# Designing a nanobody against the ribonuclease P protein

The target was the ribonuclease P protein component from Planctomycetia: MTDNRFPPQRRLRSREDFAIFYADHLHAADEVLVLLARRNGRDVTRLGLSVSRKVGNAVERNRWKRRLREVFRQCQADLPPGLDLVIRPRKGAACDYHAIRRSLLPLVRRAARKLQHASK

The starting nanobody was: EVQLVESGGGLVQPGGSLRLSCAASGFTDSPAVMAWFRQAPGKEREFVAESILGGSISYGASVVGRFTMSRDDSKNTVYLQMNSLRAEDTAVYYCAAIGWDDSGRSELYWGQGTLVTVSS

The two are predicted to dock like this:
């Protein structure tokens, strides 16, 4: 009953081990943003946004989307190429251009290094 | 509360086709990643396909060219069209999703699986 989502012990460990590895290689976060990243087989990095209802109302969420897109646009030449990014502001983070910019570049670089290690 | 429910599995002859569905419920925000995995008898779980929010789709080497994943965000459902099926495609197929929690951490969710058998 308590473990009905997972098969017998041997399968559970193997499935659980793979799941932890898979999630870790896609994820990076700091106090401002959460990032998921995947190689896309293209020459350019693309942006997807996931702005939670919990960061604010529709006006605040649209402000977040605009700021995230602007920062991405301004940083795009400095980002590692060939990634699809899903970016989500953390609950409680300030919607501030400079804070977002300071967060985005290091997070994307960290995620890119994790993805390079996974391919080896 | 979060549930992933796969359907569409069954018995099919080599060279045949099947379409799998995975309906997701209980997510407050759309999942960042939806994916298909499979586990054949006696083998470890194998990546099949994934869709990052915003439409990027990636495939495992053993299925590329034969399987097509699609996503219907209005129904919170992903599909796996499996063509040119082979005996080695026999497996339990699992839907997986990476969702968000309030702290901004990602969580991985699994369905219970649907059996696909490719046999004469």
């Amino acid at each position: 009953m308590t473990d009905n989502r997972f098969p017998p012990q041997r399968r559970l460990r193997s499935r659980e081990d793979f799941a932890i590895f898979y999630a870790d290689h896609l994820h990076a976060a700091d106090e401002v943003l959460v990032l998921l990243a995947r190689r896309n087989g293209r020459d350019v990095t693309r942006l997807g946004l996931s702005v939670s209802r919990k960061v604010g109302n529709a006006v605040e969420r649209n402000r977040w989307k605009r700021r995230l897109r602007e920062v991405f646009r301004q940083c795009q030449a400095d980002l590692p190429p060939g990634l699809d990014l899903v970016i989500r502001p953390r609950k409680g983070a300030a919607c501030d251009y400079h804070a977002i910019r300071r967060s985005l570049l290091p997070l994307v670089r960290r995620a890119a290094r994790k993805l390079q290690h996974a391919s080896k | 509360e979060v549930q992933l429910v796969e359907s569409g599995g069954g018995l099919v002859q080599p060279g045949g086709s099947l379409r799998l569905s995975c309906a997701a419920s209980g997510f407050t925000d759309s999942p960042a990643v939806m994916a298909w995995f499979r586990q054949a008898p006696g083998k470890e779980r194998e990546f099949v396909a994934e869709s990052i929010l915003g439409g990027s789709i990636s495939y495992g080497a053993s299925v590329v060219g034969r399987f097509t994943m699609s996503r219907d965000d209005s129904k919170n459902t992903v599909y796996l069209q499996m063509n040119s099926l082979r005996a080695e495609d026999t497996a339990v197929y699992y839907c997986a999703a990476i969702g968000w929690d309030d702290s901004g951490r990602s969580e991985l969710y699994w369905g219970q699986g649907t059996l696909v058998t490719v046999s004469s």

The site lay on a sheet where the target's hydrophobic Val34, Leu36 and Val86 sat among charged Arg38, Asp84 and Arg88. The binder approached with its three loops: CDR1 (around Asp29), CDR2 (around Ile52) and CDR3 (around Trp100). Numbering is sequential along each chain, with no antibody scheme.

All structures and binding outcomes here were computed, not measured. Each round made script-chosen replacements in the running best binder, and they were carried forward only if predicted to improve it.

1. In CDR1, p.Thr28Lys/p.Asp29Leu/p.Ala32Tyr replaced an aspartate that touched target Ser52 and formed a salt bridge with target Arg88, plus two residues in faint contact. The calculation was indifferent, and the starting design stayed. None of the new side chains made steady contact, while the pose shifted and binder Trp100 found different partners, which may have offset the lost bridge.

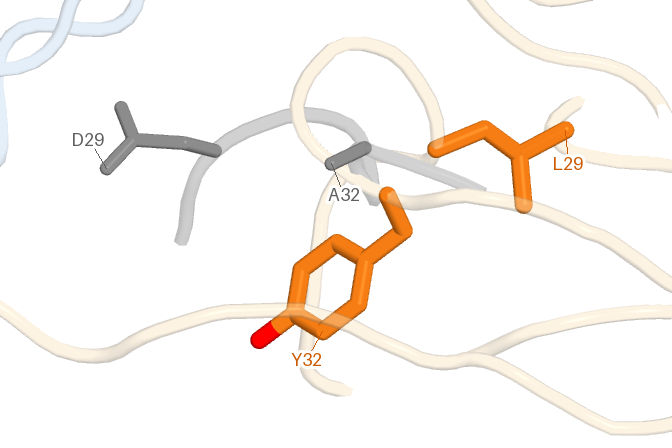
The replacements p.Asp29Leu/p.Ala32Tyr, with old side chains gray and new ones orange; target residues, blue in close-ups, are too distant to appear here. Dashes in these pictures mark polar contacts in a single prediction; the text goes by what most predictions agree on, which may be fewer bonds.

2. With p.Ala32Phe/p.Ile52Thr/p.Ser58Glu, the binder changed two partners of target Arg38: Ile52 had rested against it and Ser58 had hydrogen-bonded to it. The calculation disfavored the variant. No reliable pose emerged, but the smaller, polar threonine may have covered the arginine less well.

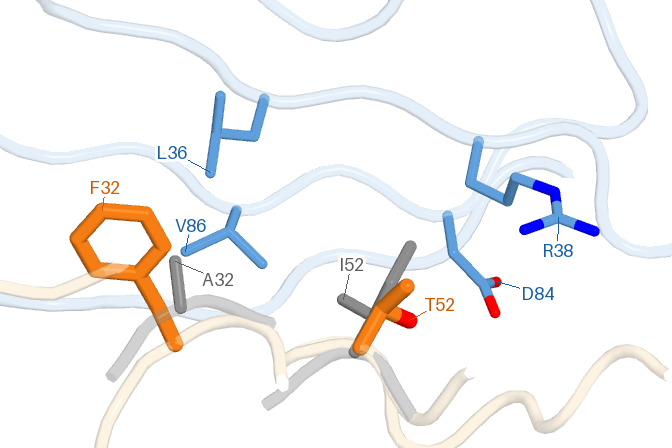
A view of p.Ala32Phe/p.Ile52Thr with target Leu36, Arg38, Asp84 and Val86.

3. Next, p.Ala32Phe/p.Trp100Asn/p.Ser106Thr altered two peripheral residues and the CDR3 tryptophan that lay across target Val34, Leu36, Ser50, Val86 and Arg88. This was predicted to destabilize the complex. The pose was uncertain, though asparagine probably could not match the tryptophan's broad hydrophobic surface.

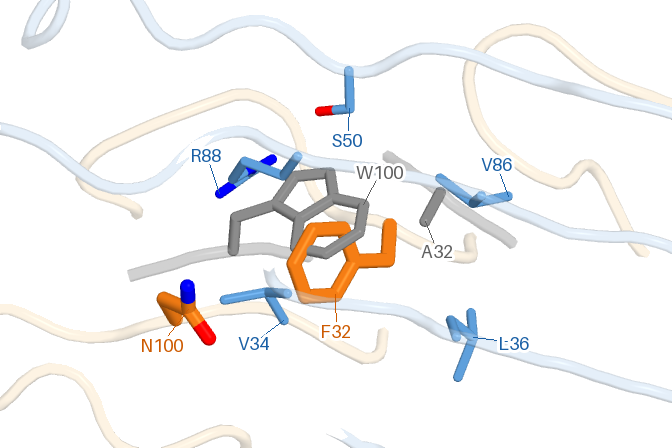
Target Val34, Leu36, Ser50, Val86 and Arg88 around p.Ala32Phe/p.Trp100Asn.

4. The pair p.Ala32Met/p.Glu50Trp replaced an alanine that grazed target Leu36 and Val86, and a CDR2 glutamate salt-bridged to target Arg38. It was disfavored by the calculation, which could not place the binder with confidence. Trading a complementary charge for a bulky ring was a plausible cause.

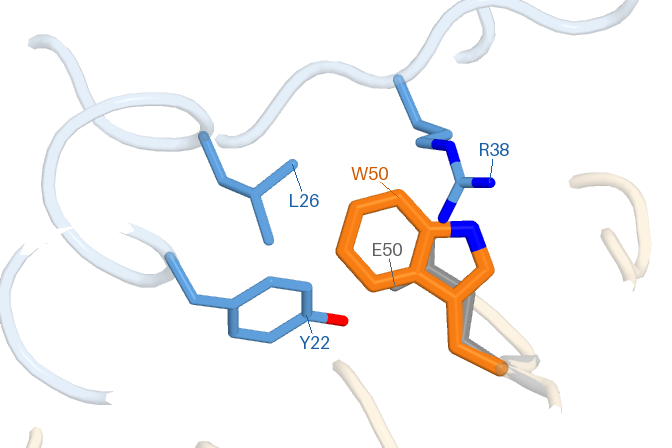
The replacement p.Glu50Trp beside target Tyr22, Leu26 and Arg38.

5. All three loops changed in p.Asp29Lys/p.Ile52Leu/p.Ile98Pro. The old residues had met target Arg88, Arg38 and, lightly, Leu36, respectively. The prediction was a less stable complex, with no dependable pose. Lysine may have repelled target Arg88, leucine fitted differently, or proline distorted CDR3.

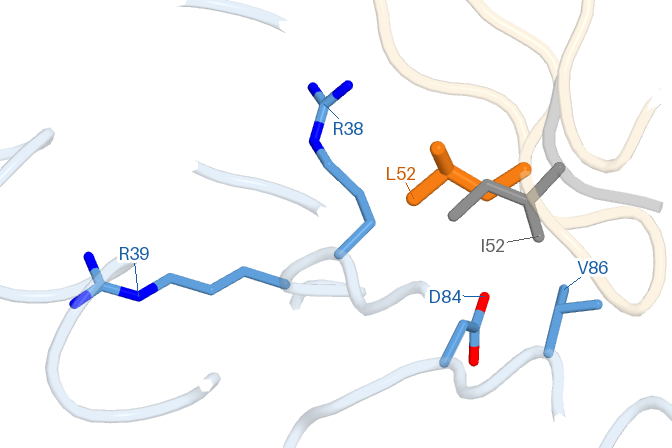
A view of p.Ile52Leu with target Arg38, Arg39, Asp84 and Val86.

6. This round, p.Glu50Asp/p.Asp102Asn, altered the acids salt-bridged to target Arg38 and Lys54. Predicted stability was about unchanged, so neither replacement was kept. In a shifted pose, binder Asp50 retained its bridge and hydrogen-bonded to target Tyr22, perhaps compensating for binder Asn102 only brushing the lysine.

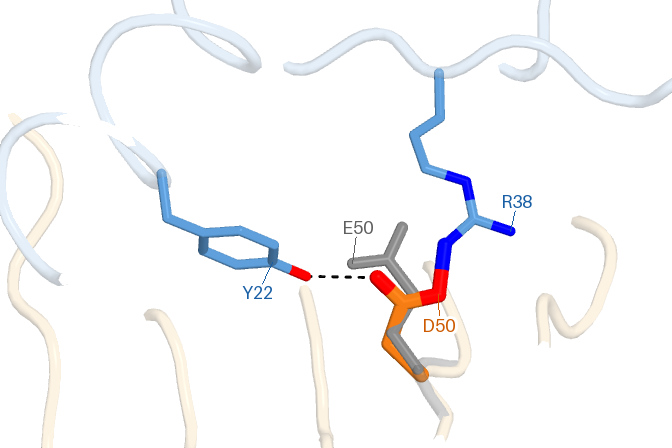
Target Tyr22 and Arg38 beside p.Glu50Asp.

7. Two aromatics entered CDR3 through p.Ser103Phe/p.Ser106Tyr. The first serine had made a backbone hydrogen bond with target Arg90, and the second had skimmed target His27. The calculation disfavored the pair and left the pose unresolved. The rings may have been too large for these positions.

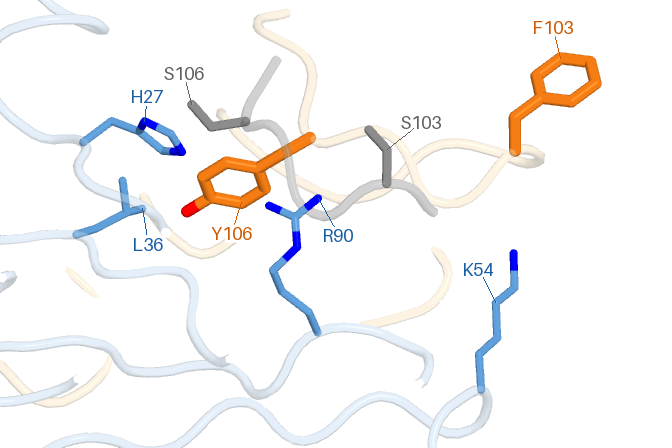
The pair p.Ser103Phe/p.Ser106Tyr with target His27, Leu36, Lys54 and Arg90.

8. In p.Asp29Leu/p.Ser56Gly/p.Ser58Glu, the outgoing residues had supplied the bridge to target Arg88 and hydrogen bonds to target Asp84 and Arg38. The set was predicted to destabilize the complex, and its contacts were uncertain. Because binder Leu29 had been tolerated in round 1, the CDR2 replacements seemed the likelier cause.

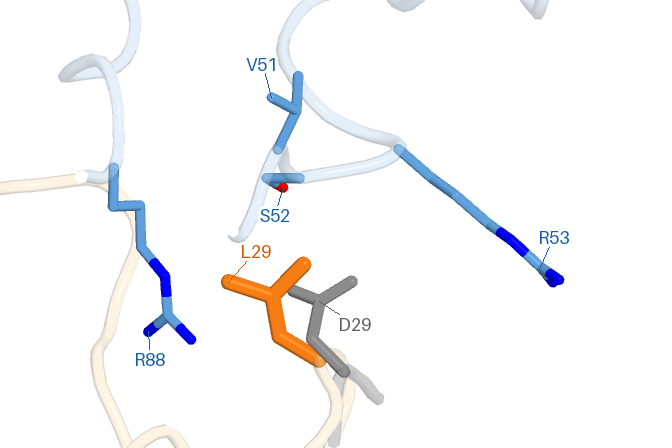
A view of p.Asp29Leu with target Val51, Ser52, Arg53 and Arg88.

9. The replacements p.Thr28Val/p.Ala32Gly/p.Ile98Pro involved residues with only glancing contacts to target Arg53, Leu36 and Val86. They were disfavored by the calculation, without a credible pose. Such faint contacts did not explain this, though glycine's flexibility or proline's rigidity may have reshaped the loops.

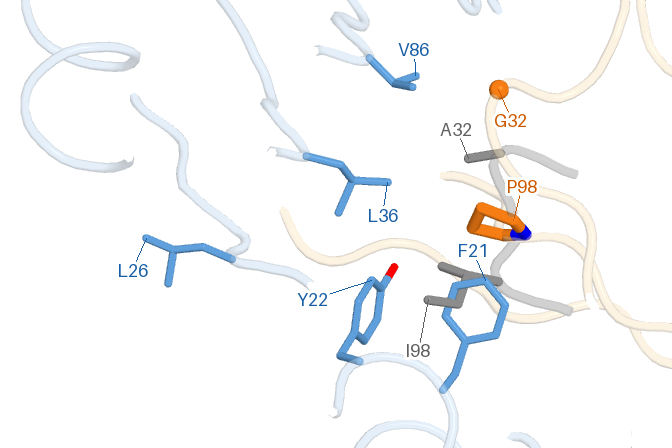
Target Phe21, Tyr22, Leu26, Leu36 and Val86 around p.Ala32Gly/p.Ile98Pro.

10. Each loop received a smaller residue in p.Asp29Gly/p.Leu53Ser/p.Trp100Val. The aspartate had paired with target Arg88, the leucine had grazed target Leu49, Ser50 and Val86, and the tryptophan had covered the sheet. Destabilization was predicted, and no clear pose formed. As in round 3, lost hydrophobic coverage was a likely contributor.

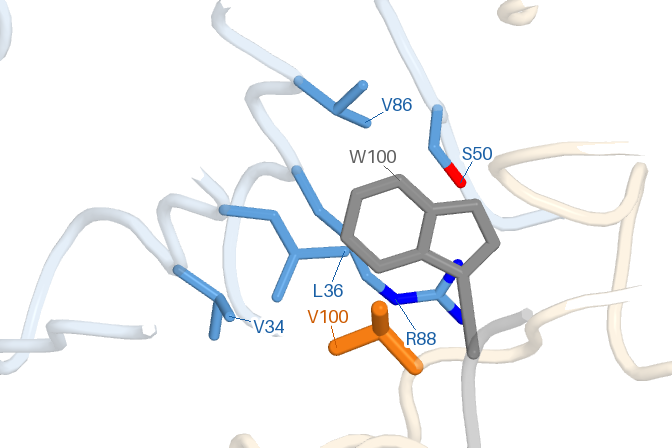
The replacement p.Trp100Val with target Val34, Leu36, Ser50, Val86 and Arg88.

11. In CDR3, p.Asp102Tyr/p.Gly104Tyr replaced the acid paired with target Lys54 and a glycine just reaching target His27, Val34 and Arg90. The calculation disfavored this design and could not settle its pose. Round 6 had tolerated losing that bridge, pointing tentatively to tyrosine's bulk.

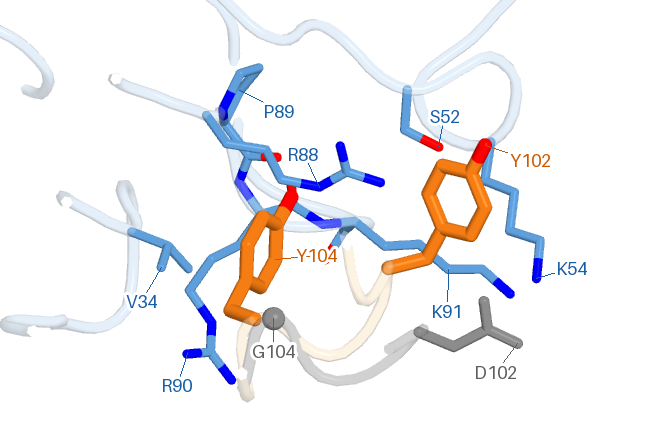
The pair p.Asp102Tyr/p.Gly104Tyr near target Val34, Lys54, Arg88 and Arg90.

12. Then came p.Leu53Ala/p.Ser103Tyr/p.Ser106Trp, at residues that had respectively brushed the target's sheet, bonded to its Arg90 and skimmed its His27. The complex was predicted to be less stable, with its geometry in doubt. Large rings at binder positions 103 and 106 echoed round 7, although trimming the leucine could also have mattered.

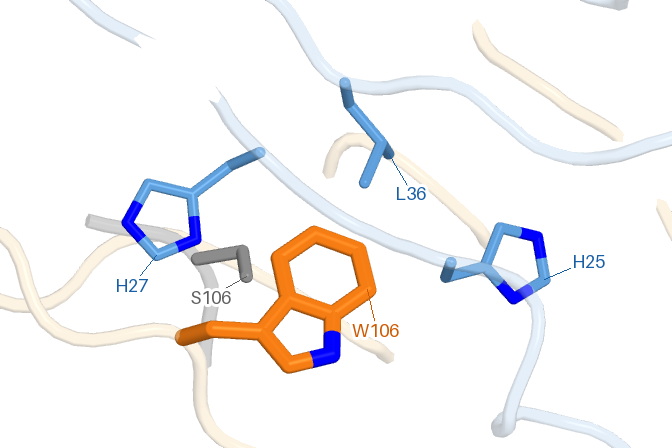
Target His25, His27 and Leu36 beside p.Ser106Trp.

13. In CDR2, p.Gly55Phe/p.Ser58Pro replaced a glycine without steady contact and the serine hydrogen-bonded to target Arg38. The calculation favored the pair, which became the running best. Binder Phe55 lay against target Arg46, Leu47, Gly48 and Asp84, while the proline only grazed target Arg38. The pose shifted, and CDR3 gained packing on target His25, His27 and Leu35 but lost its bridge to target Lys54. The newly covered surface probably helped, though neither replacement was tested alone.

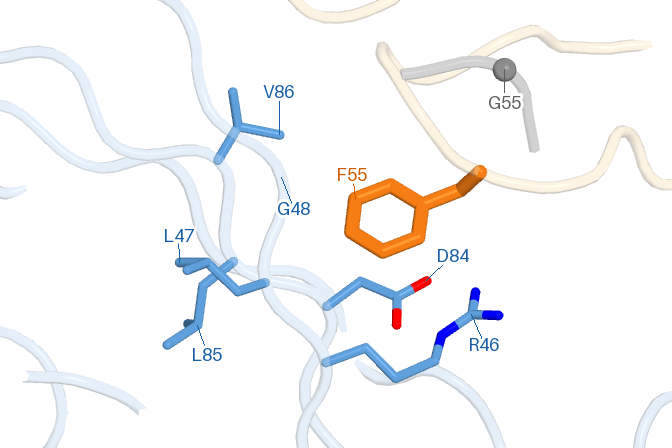
A view of p.Gly55Phe with target Arg46, Leu47, Gly48, Asp84, Leu85 and Val86.

14. The pair p.Phe55Lys/p.Tyr59Trp exchanged that phenylalanine, seated beside target Arg46, and a CDR2 tyrosine with no lasting contact. It was predicted to destabilize the complex and was dropped. The pose was unreliable, but lysine plausibly sacrificed ring packing while bringing positive charge near the arginine.

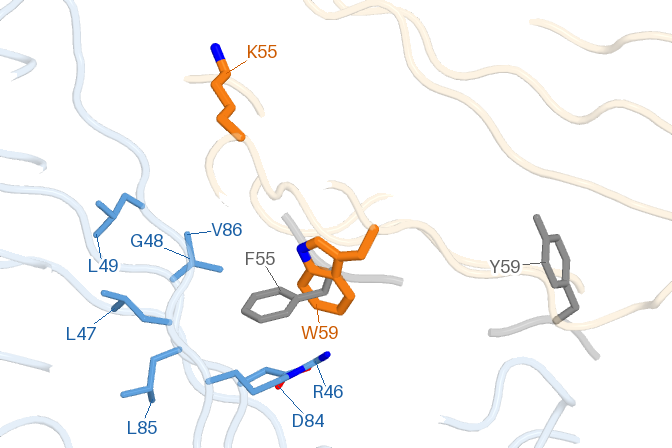
The pair p.Phe55Lys/p.Tyr59Trp near target Arg46, Leu47, Gly48 and Asp84.

15. Before p.Ile52Phe/p.Pro58Gln/p.Gly104Asp, the isoleucine had leaned on target Arg38, the proline had brushed it, and the glycine had skimmed target His27, Ala28 and Ala29. Predicted to stabilize the complex, all three were carried forward. In a shifted pose, binder Phe52 spanned target His25, Leu36, Arg38, Asp84 and Val86. Binder Asp104 formed salt bridges with target Lys54 and Arg88, while the glutamine made little contact. Broader packing and matched charges both probably contributed.

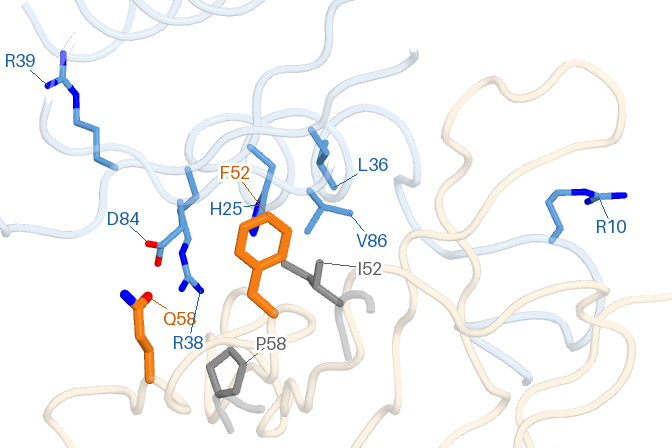
Target His25, Leu36, Arg38, Arg39, Asp84 and Val86 around p.Ile52Phe/p.Pro58Gln.

16. The set p.Asp29Glu/p.Leu53Phe/p.Ser106Val replaced an aspartate engaging target Ser52, Arg53 and Arg88, a leucine grazing the sheet, and a serine by then hydrogen-bonded to target Tyr22. It was favored by the calculation and kept. Binder Glu29 retained just the bridge to target Arg88, Phe53 covered target Gly48, Leu49 and Val86, and Val106 met target His27. The pose moved again, bringing binder framework residue Phe37 against target Phe18 and Tyr22. Added hydrophobic contact may have outweighed the lost hydrogen bonds.

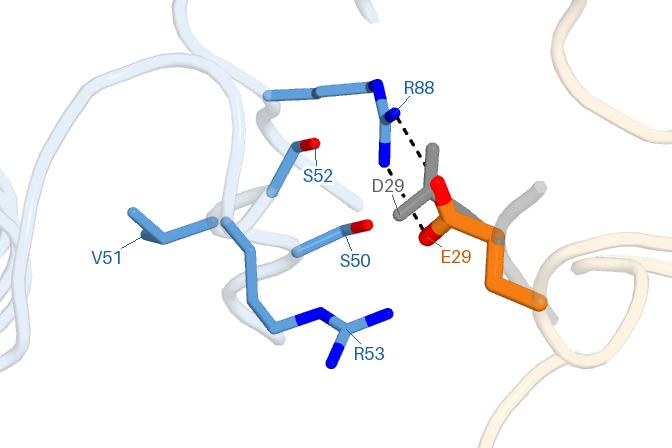
The replacement p.Asp29Glu with target Ser50, Val51, Ser52, Arg53 and Arg88.

The overall best combined rounds 13, 15 and 16, had a confidently modelled interface, and was strongly favored by the calculation over the start: EVQLVESGGGLVQPGGSLRLSCAASGFTESPAVMAWFRQAPGKEREFVAESFFGFSIQYGASVVGRFTMSRDDSKNTVYLQMNSLRAEDTAVYYCAAIGWDDSDRVELYWGQGTLVTVSS

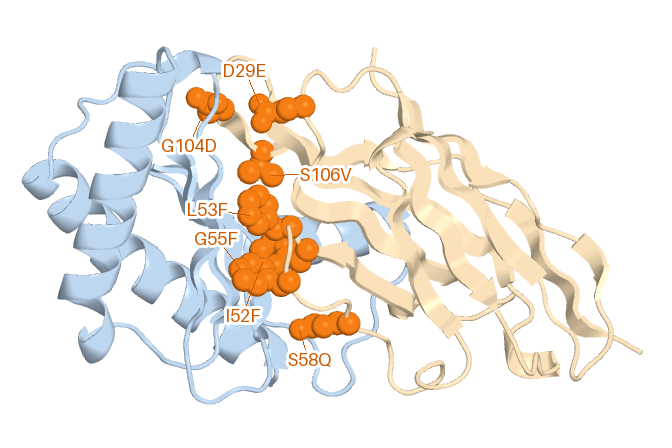
The final complex, with the target pale blue, the binder pale orange and side chains that differ from the start as orange spheres.

For this target, the predictions favored aromatic coverage of the sheet, supplied by binder Phe52, Phe53, Phe55 and Trp100. They also favored acids facing the surrounding positive charges: binder Glu50 at target Arg38, Glu29 and Asp104 at target Arg88, and Asp102 at target Lys54, although the bridges from positions 29 and 102 could be lost in some variants without predicted cost. Hydrophobic binder Phe37, Ile98, Leu108 and Trp110 covered the target helix bearing Phe18, Ala19 and Tyr22.

The predictions argued against shrinking binder Trp100, or placing tryptophan at 50, lysine at 55, glutamate at 58, proline at 98, or aromatics at 102 to 104 and 106. Every round combined replacements, so these preferences for individual positions remain inferences.